A binder to this site on ubiquitinyl hydrolase 1 from Strongyloidoidea faces a mixed chemical problem: it must cover aromatic and aliphatic side chains while accommodating nearby charges and backbone groups that would otherwise bond to water.

Target sequence: MGPPTPNTPSNSGFKFYHERQKKQLCLLHALNNLFQAPRFSKNDLDRLCEQMDKSAWWNAHRSFIGLGDYDANVLMAAVDKFGYTCTWFDRRSDPKIIQHEKIFGYIFNVPSESFFPFIKKRHWLSVIRFNGNQFVNLDSKLSYPQRVNNFNQFAEDLLTNGNTLILIHKREDVCI

Starting 66-residue minibinder: QEPDRWYYLGEDAEFVAQRSKQNLRDLLPRVKDPADRAEIRELLAAPDTEENADRRQKLLEKLYAQ

Co-folded model of the target and the binder:
Amino acid sequence: MGPPTPNTPSNSGFKFYHERQKKQLCLLHALNNLFQAPRFSKNDLDRLCEQMDKSAWWNAHRSFIGLGDYDANVLMAAVDKFGYTCTWFDRRSDPKIIQHEKIFGYIFNVPSESFFPFIKKRHWLSVIRFNGNQFVNLDSKLSYPQRVNNFNQFAEDLLTNGNTLILIHKREDVCI
Amino acid sequence: QEPDRWYYLGEDAEFVAQRSKQNLRDLLPRVKDPADRAEIRELLAAPDTEENADRRQKLLEKLYAQ
């Protein structure tokens, strides 16, 4: 496999919007990289968090927070605002069952490095599909977007290690 | 909220057109300014030329800055 070939932007080609992580805002960057635009600001996410904290629905679902990542609830609320939904992919399933044409994008939640070994940090990253069966990793920790050579293997490796894959799709689309 | 960079990984402009149009469709219900709403509708119907791709991107940048 050779290095990525830079494309001339003369009349055709794909370019990818990519926010690189400058602060500890990986969910914000994953969302914007997923949508390929600066769709959310930190203030937008802060407002979603505040609305969740004050909602009667939120109070009835506090155990959901205790069972899941707080950022996961913000992710769900953010994409729901624009008519998208999250489907958690069963890690015991083969990624080959995914109907990729129905998927808007892929969100992974993986371990993040910490100086303190007893602190378990998580990291959100996004992958999107382009040009048929080609995929690009838009992880905000990367210096630039990187092609994913084999998406099924990439996903399988992460899932086997106990990590999370979330399928982002329009609410009306059935993606598995 | 400025993009750090743009990278070219393929030769198919259809993806860029589809994504910018989807972004405009997602934003349309939330845009109040009648002139901006009209421009979104025009650009959603417009052919996928390089000029129109630039117009979509410039409009998106304006809308996201608000």
């Amino acid at each position: 496999m050779g290095p990525p070939t830079p494309n001339t932007p003369s009349n055709s080609g794909f370019k990818f919007y990519h926010e690189r992580q400058k602060k500890q805002l990986c969910l914000l960057h994953a969302l914007n990289n997923l949508f390929q635009a600066p769709r959310f600001s930190k203030n937008d996410l802060d407002r979603l968090c505040e609305q969740m904290d004050k909602s009667a629905w939120w109070n009835a679902h506090r155990s959901f927070i205790g069972l899941g990542d707080y950022d996961a609830n913000v992710l769900m609320a953010a994409v729901d605002k624009f008519g998208y939904t999250c489907t958690w992919f069963d890690r015991r399933s083969d990624p080959k069952i995914i109907q990729h044409e129905k998927i808007f994008g892929y969100i992974f939640n993986v371990p993040s490095e910490s100086f303190f070994p007893f602190i378990k940090k998580r990291h959100w990253l996004s992958v999107i599909r382009f040009n048929g069966n080609q995929f690009v990793n838009l992880d905000s920790k990367l210096s630039y977007p990187q092609r994913v050579n084999n998406f099924n293997q990439f996903a399988e490796d992460l899932l086997t290690n106990g990590n999370t894959l979330i399928l982002i799709h329009k609410r009306e689309d059935v993606c598995i | 909220q400025e993009p750090d960079r743009w990278y070219y990984l393929g030769e198919d402009a259809e993806f860029v057109a589809q994504r910018s149009k989807q972004n405009l469709r997602d934003l349309l219900p939330r845009v109040k300014d009648p002139a901006d709403r009209a421009e979104i509708r025009e650009l959603l119907a417009a052919p996928d030329t390089e000029e129109n791709a630039d117009r979509r991107q410039k409009l998106l940048e304006k809308l996201y800055a608000q």

All structures and outcomes here are computed predictions, not measurements. Every substitution is in the binder, and each variant is built from and compared with the current lead, initially the starting design.

## Variant 1

Loop residue Y8 rests against target F14 and K15, and Y64 in helix 3 against target A37, P38 and R39. What does Y8Q+Y64M do?

Result: The variant ranks lower, with no reliable placement. Losing either aromatic ring could be responsible.

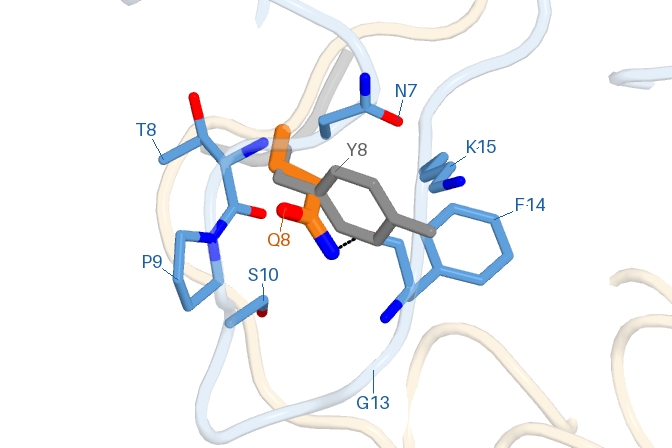
Y8Q near target F14 and K15, with the old side chain gray, the new one orange and target residues blue. Throughout, dashed lines are the polar contacts of just the one model drawn; only those that persist from model to model count as bonds in the text.

## Variant 2

In the loop, R5 grazes the target, L9 contacts target F16, V136, P145 and R147, and G10 shares a backbone hydrogen bond with target F14. How does R5E+L9F+G10T fare?

Result: The ranking is about level, and the lead stays. F9 keeps only target F16, while Y7 and position 10 lose backbone bonds, suggesting this loop arrangement is dispensable.

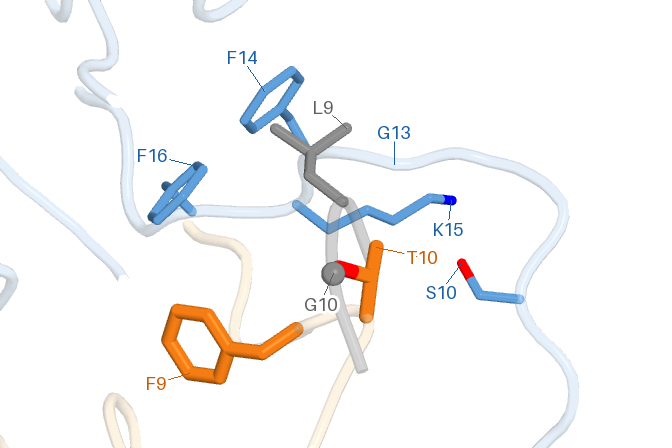
L9F+G10T near target F14 and F16, with the old binder overlaid on the new pose.

## Variant 3

R19 in helix 1 hydrogen-bonds to the backbone of target L34 and F104, L9 lies against target F16, and Q57 in helix 3 lacks a steady partner. What follows from L9V+R19F+Q57Y?

Result: A predicted gain makes this the current lead. In a shifted pose, F19 meets target F16, Q36 and I128, Y57 bonds to the backbone of target Q36, and V9 makes little contact. Phenylalanine plausibly suits this largely nonpolar patch, though its contribution is not isolated.

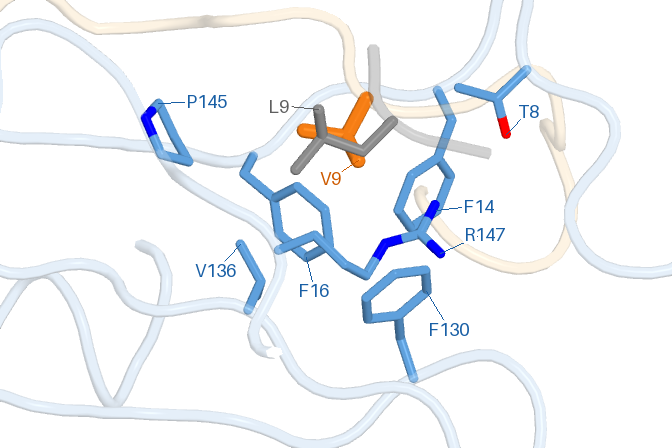
L9V near target F16, V136 and P145.

## Variant 4

Q1 touches target K22, F19 covers the nonpolar patch, and Y64 hydrogen-bonds to target R39. What is the effect of Q1W+F19L+Y64E?

Result: The predicted loss is large, and no dependable pose emerges. Removing the rings at 19 and 64 may cost important packing.

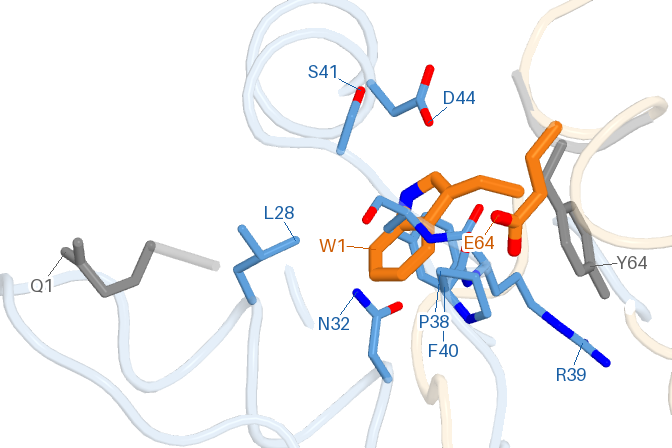
Y64E+Q1W overlaid on the earlier pose, with target P38 and R39.

## Variant 5

F15 in helix 1 contacts target F14, F16 and F130, while G10 skims target residues 12–15 and E61 skims target P38. Where does G10F+F15S+E61T rank?

Result: It scores far below the lead and cannot be placed reliably. Crowding by a ring at position 10 is one possible cause.

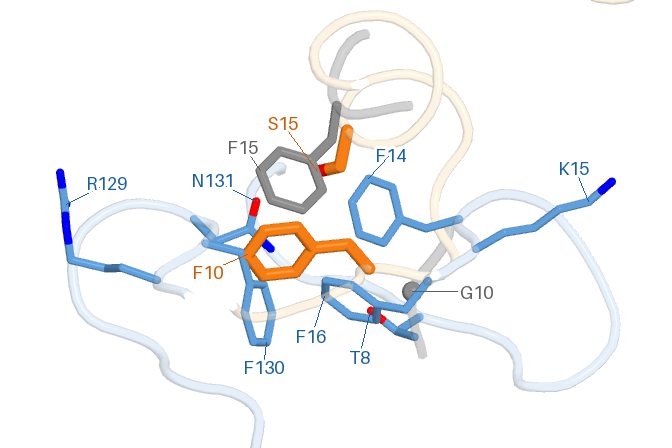
G10F+F15S overlaid on the earlier pose, near target F14, F16 and F130.

## Variant 6

Loop residue E11 touches target G13, and F15 sits among three target phenylalanines. What happens with E11T+F15N?

Result: The predicted effect is neutral, so the lead stays. N15 loses the aromatic contacts, but binder D26 gains a salt bridge to target K170, which may compensate.

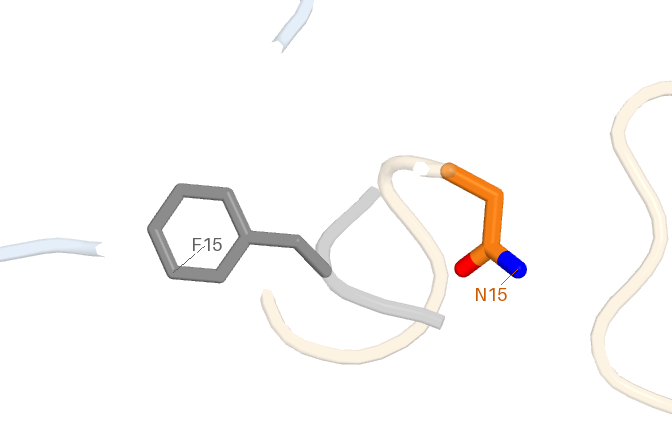
F15N with the old binder overlaid on the new pose and no target residue close enough to draw.

## Variant 7

F15 contacts the same aromatic cluster, whereas D36 in helix 2 has no steady partner. How does F15L+D36E compare?

Result: It ranks higher and becomes the current lead. L15 keeps all three phenylalanine contacts, E36 stays unengaged, V16 reaches target K15, and D26 pairs with target K170. Leucine may preserve nonpolar packing while permitting that salt bridge.

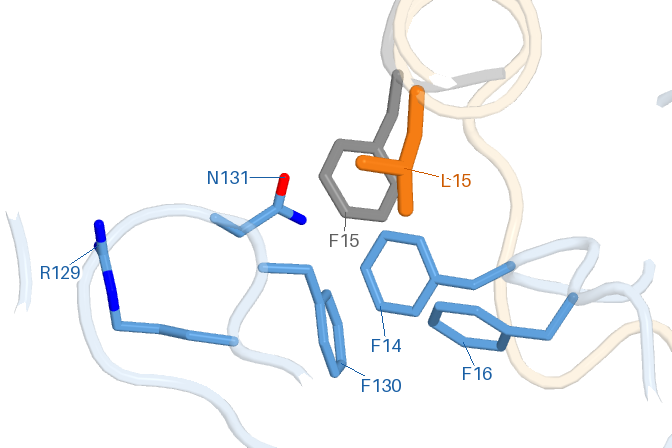
F15L beside target F14, F16 and F130.

## Variant 8

G10 brushes target residues 12–15, and N23 in helix 1 hydrogen-bonds to target R39 and the F35 backbone. What does G10W+N23S bring?

Result: The modelled interaction gets much weaker, with no trustworthy pose. Tryptophan may crowd the loop, or serine may be too short for asparagine's bonds.

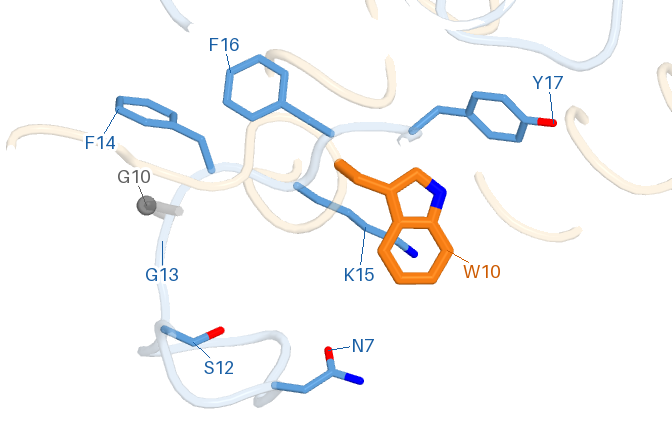
G10W overlaid on the earlier pose, near target G13, F14 and K15.

## Variant 9

V9 contacts target F14 and bonds to its backbone, while E11 grazes target residues 10–13. How does V9G+E11T fare?

Result: It scores above the lead and replaces it. G9 and T11 make little contact, but the pose shifts, bringing R5 to target K170 and W6 to target K102 and I103. Glycine's flexibility may let the loop relocate.

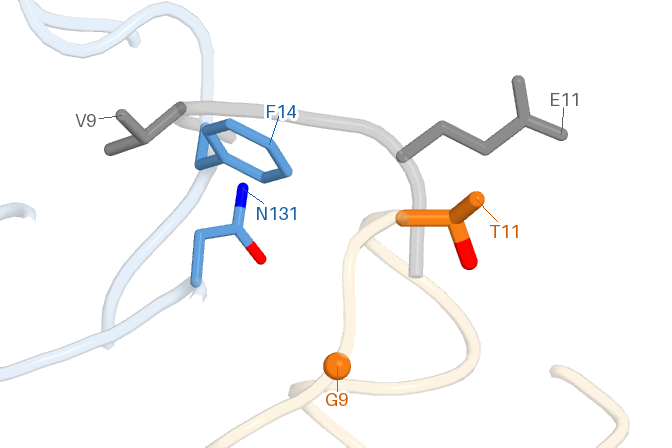
V9G+E11T near target F14 and N131, with the old binder overlaid on the new pose.

## Variant 10

Loop residue Y7 now lies against target N131 and G132, and T11 brushes target F14. What follows from Y7K+T11Y?

Result: The predicted effect is strongly negative. Both new residues lie near target K15, and R5 and W6 lose their recently gained packing, so loop displacement is a likely cause.

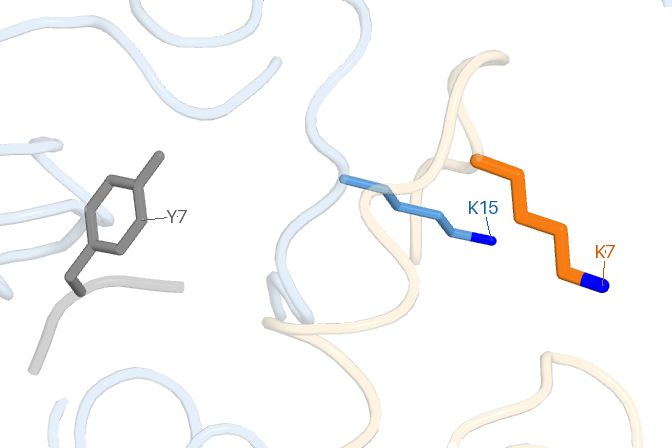
Y7K near target K15, with the old binder overlaid on the new pose.

## Variant 11

G9 grazes target N131, and E61 is unengaged. R30 in helix 1 contacts target F82 and the like-charged K81, bonding to the latter's backbone. What does G9H+R30E+E61K do?

Result: It ranks far lower, without a reliable pose, despite removing that charge repulsion. Histidine might restrict the loop, but the contacts cannot identify the cause.

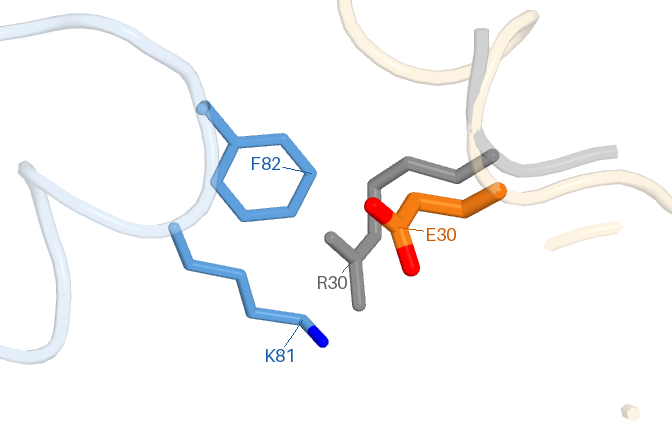
R30E beside target K81 and F82.

## Variant 12

In the loop, D4 forms a salt bridge with target R129, and R5 with target E172 and D173. How does D4H+R5W compare?

Result: The modelled interaction gets weaker. H4 bonds to the backbone of target H18, W5 meets target residues 15–17, and W6 leaves target residues 102–104. The charge pairs probably help position the loop.

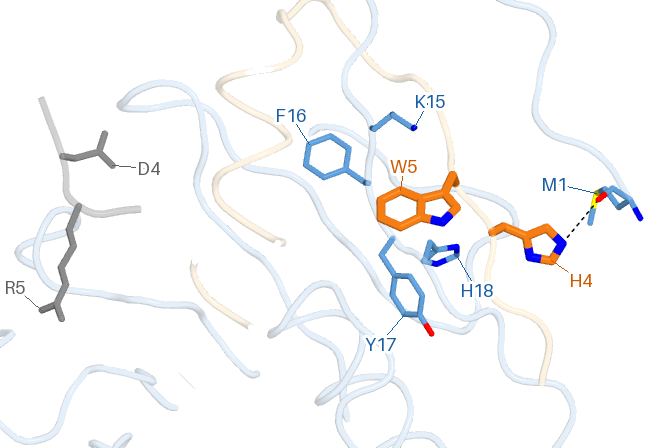
R5W+D4H near target F16, Y17 and H18, with the old binder overlaid on the new pose.

## Variant 13

Y8 shares a backbone hydrogen bond with target N131, and R30 leans on target K81 and F82. Where does Y8H+R30V rank?

Result: It roughly ties, and the lead is kept. Both positions largely disengage, while Y7 gains target F104, I128 and F130. The lost contacts seem minor or offset by this packing.

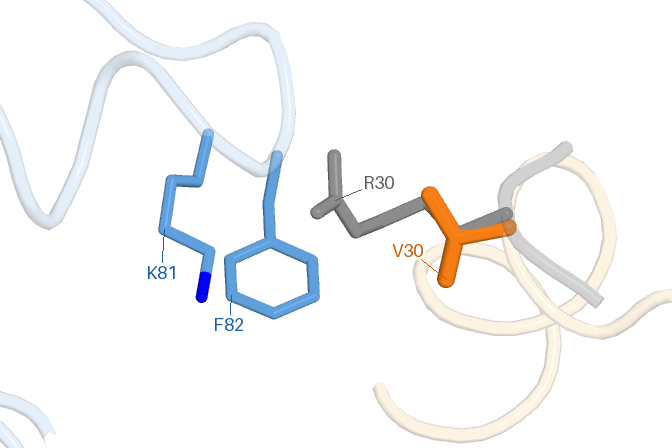
R30V beside target K81 and F82.

## Variant 14

Y7 contacts target N131 and G132, while V16 in helix 1 and E61 in helix 3 lack steady partners. What happens with Y7T+V16W+E61M?

Result: A large predicted loss follows. The binder docks differently, with T7 at target K15, M61 at target F154, and W16 against a patch including target F16, F130 and V136. This new packing apparently cannot replace the previous arrangement.

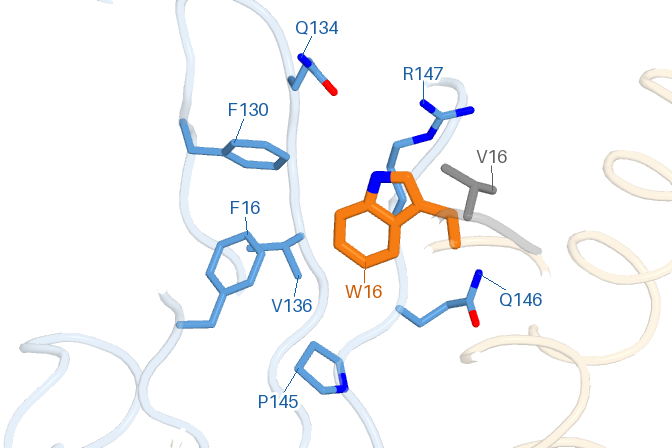
V16W near target F16, F130 and V136, with the old binder overlaid on the new pose.

## Variant 15

R5 pairs with target E172 and D173, while Y64 contacts target P38 and F82 and hydrogen-bonds to target R39. What is the effect of R5E+Y64F?

Result: The variant scores far below the lead, and its placement is uncertain. Phenylalanine lacks the bonding hydroxyl, and R5E, tolerated before the loop moved, would now probably face repelling acids.

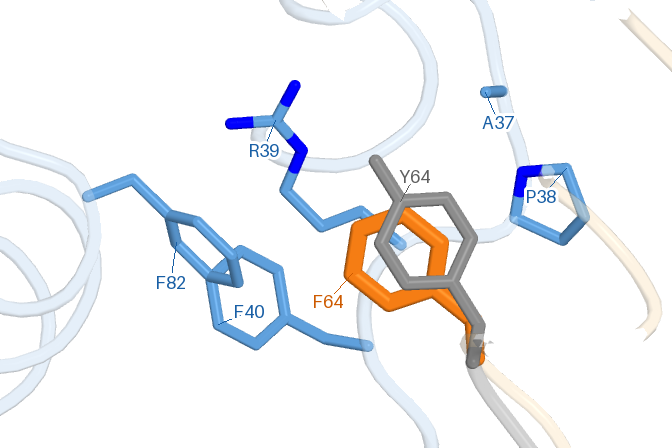
Y64F overlaid on the earlier pose, near target P38, R39 and F82.

## Variant 16

R5 holds those salt bridges, F19 contacts target F16, Q36 and I128, and R30 meets target K81 and F82. How does R5E+F19M+R30P fare?

Result: It ranks far lower, with no dependable pose. Charge reversal, loss of the ring and a helix-disrupting proline could each contribute.

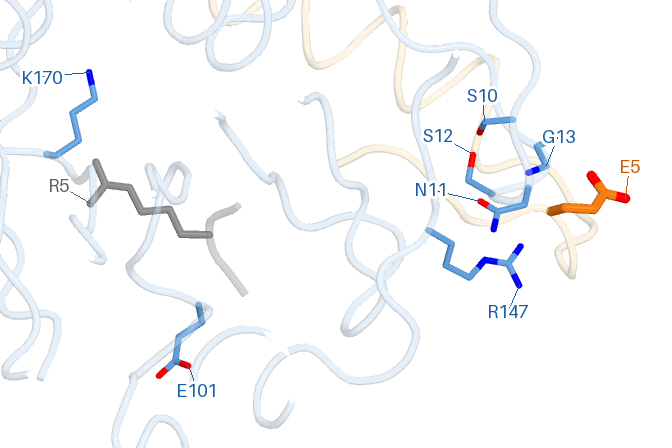
R5E overlaid on the earlier pose, with target E101, R147 and K170.

## Variant 17

Besides their salt bridges, D4 touches target E101 and R5 touches target K170. What does D4S+R5I bring?

Result: The predicted effect is negative. S4 makes backbone bonds with target H18 and E19, I5 meets target Y17, and W6 again leaves its patch. As in variant 12, the charges appear to steer the loop.

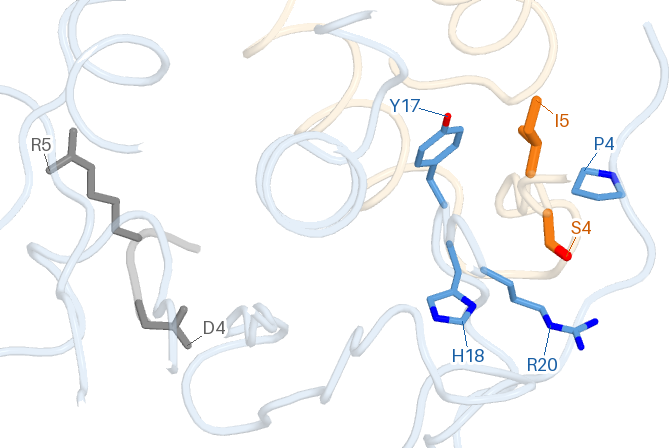
R5I+D4S near target Y17 and H18, with the old binder overlaid on the new pose.

## Variant 18

D12 in helix 1 touches target F14 and bonds to the target K15 backbone, while N23 links target F35 and R39. What follows from D12E+N23L?

Result: The predicted loss is large, and the pose is unresolved. Leucine's side chain cannot hydrogen-bond, and the longer glutamate may fit poorly.

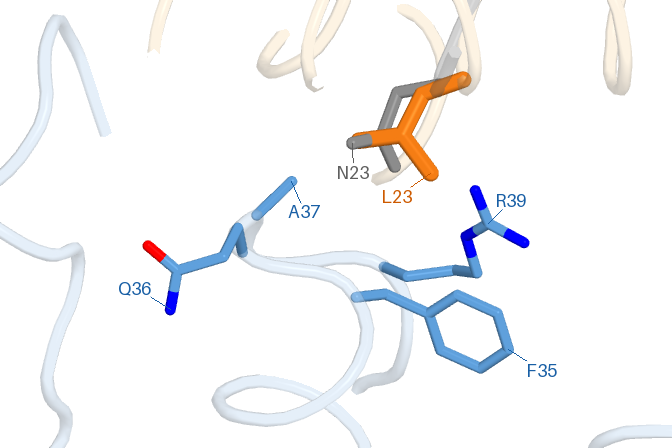
N23L overlaid on the earlier pose, near target F35 and R39.

## What the target favors

Variant 9 is the best design overall and ranks far above the start, carrying L9G+E11T+F15L+R19F+D36E+Q57Y.

Final sequence: QEPDRWYYGGTDAELVAQFSKQNLRDLLPRVKDPAERAEIRELLAAPDTEENADRRYKLLEKLYAQ

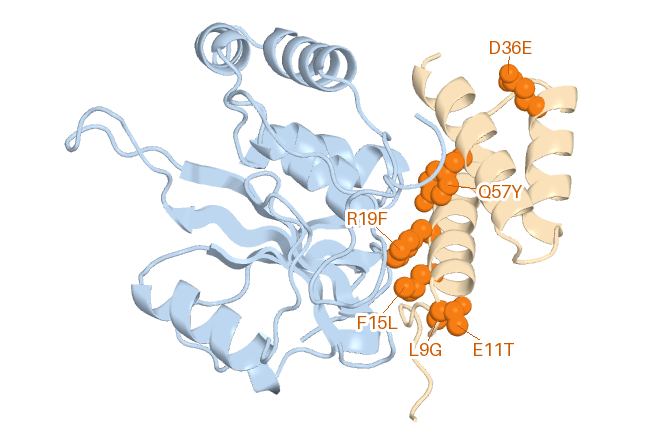
The final complex, with the target pale blue, the binder pale orange and side chains that differ from the start as orange spheres.

Because substitutions come in groups, individual preferences remain inferences. In helix 1, the predictions favor leucine at 15 against target F14 and F130, and an aromatic ring at 19 against target F16 and I128. Polar residues follow: N23 bonds to target F35 and R39, and acidic D26 pairs with target R39 and K170. In helix 3, tyrosines at 57 and 64 combine packing with hydrogen bonds along target residues 36–39.

In the loop, the predictions favor an acid at 4 for target R129, a base at 5 for target E172 and D173, aromatics at 6 and 7, and glycines at 9 and 10. They argue against bulky rings at 10 or 16, removing or reversing the loop's paired charges, and giving up the amide at 23 or the rings at 19 and 64.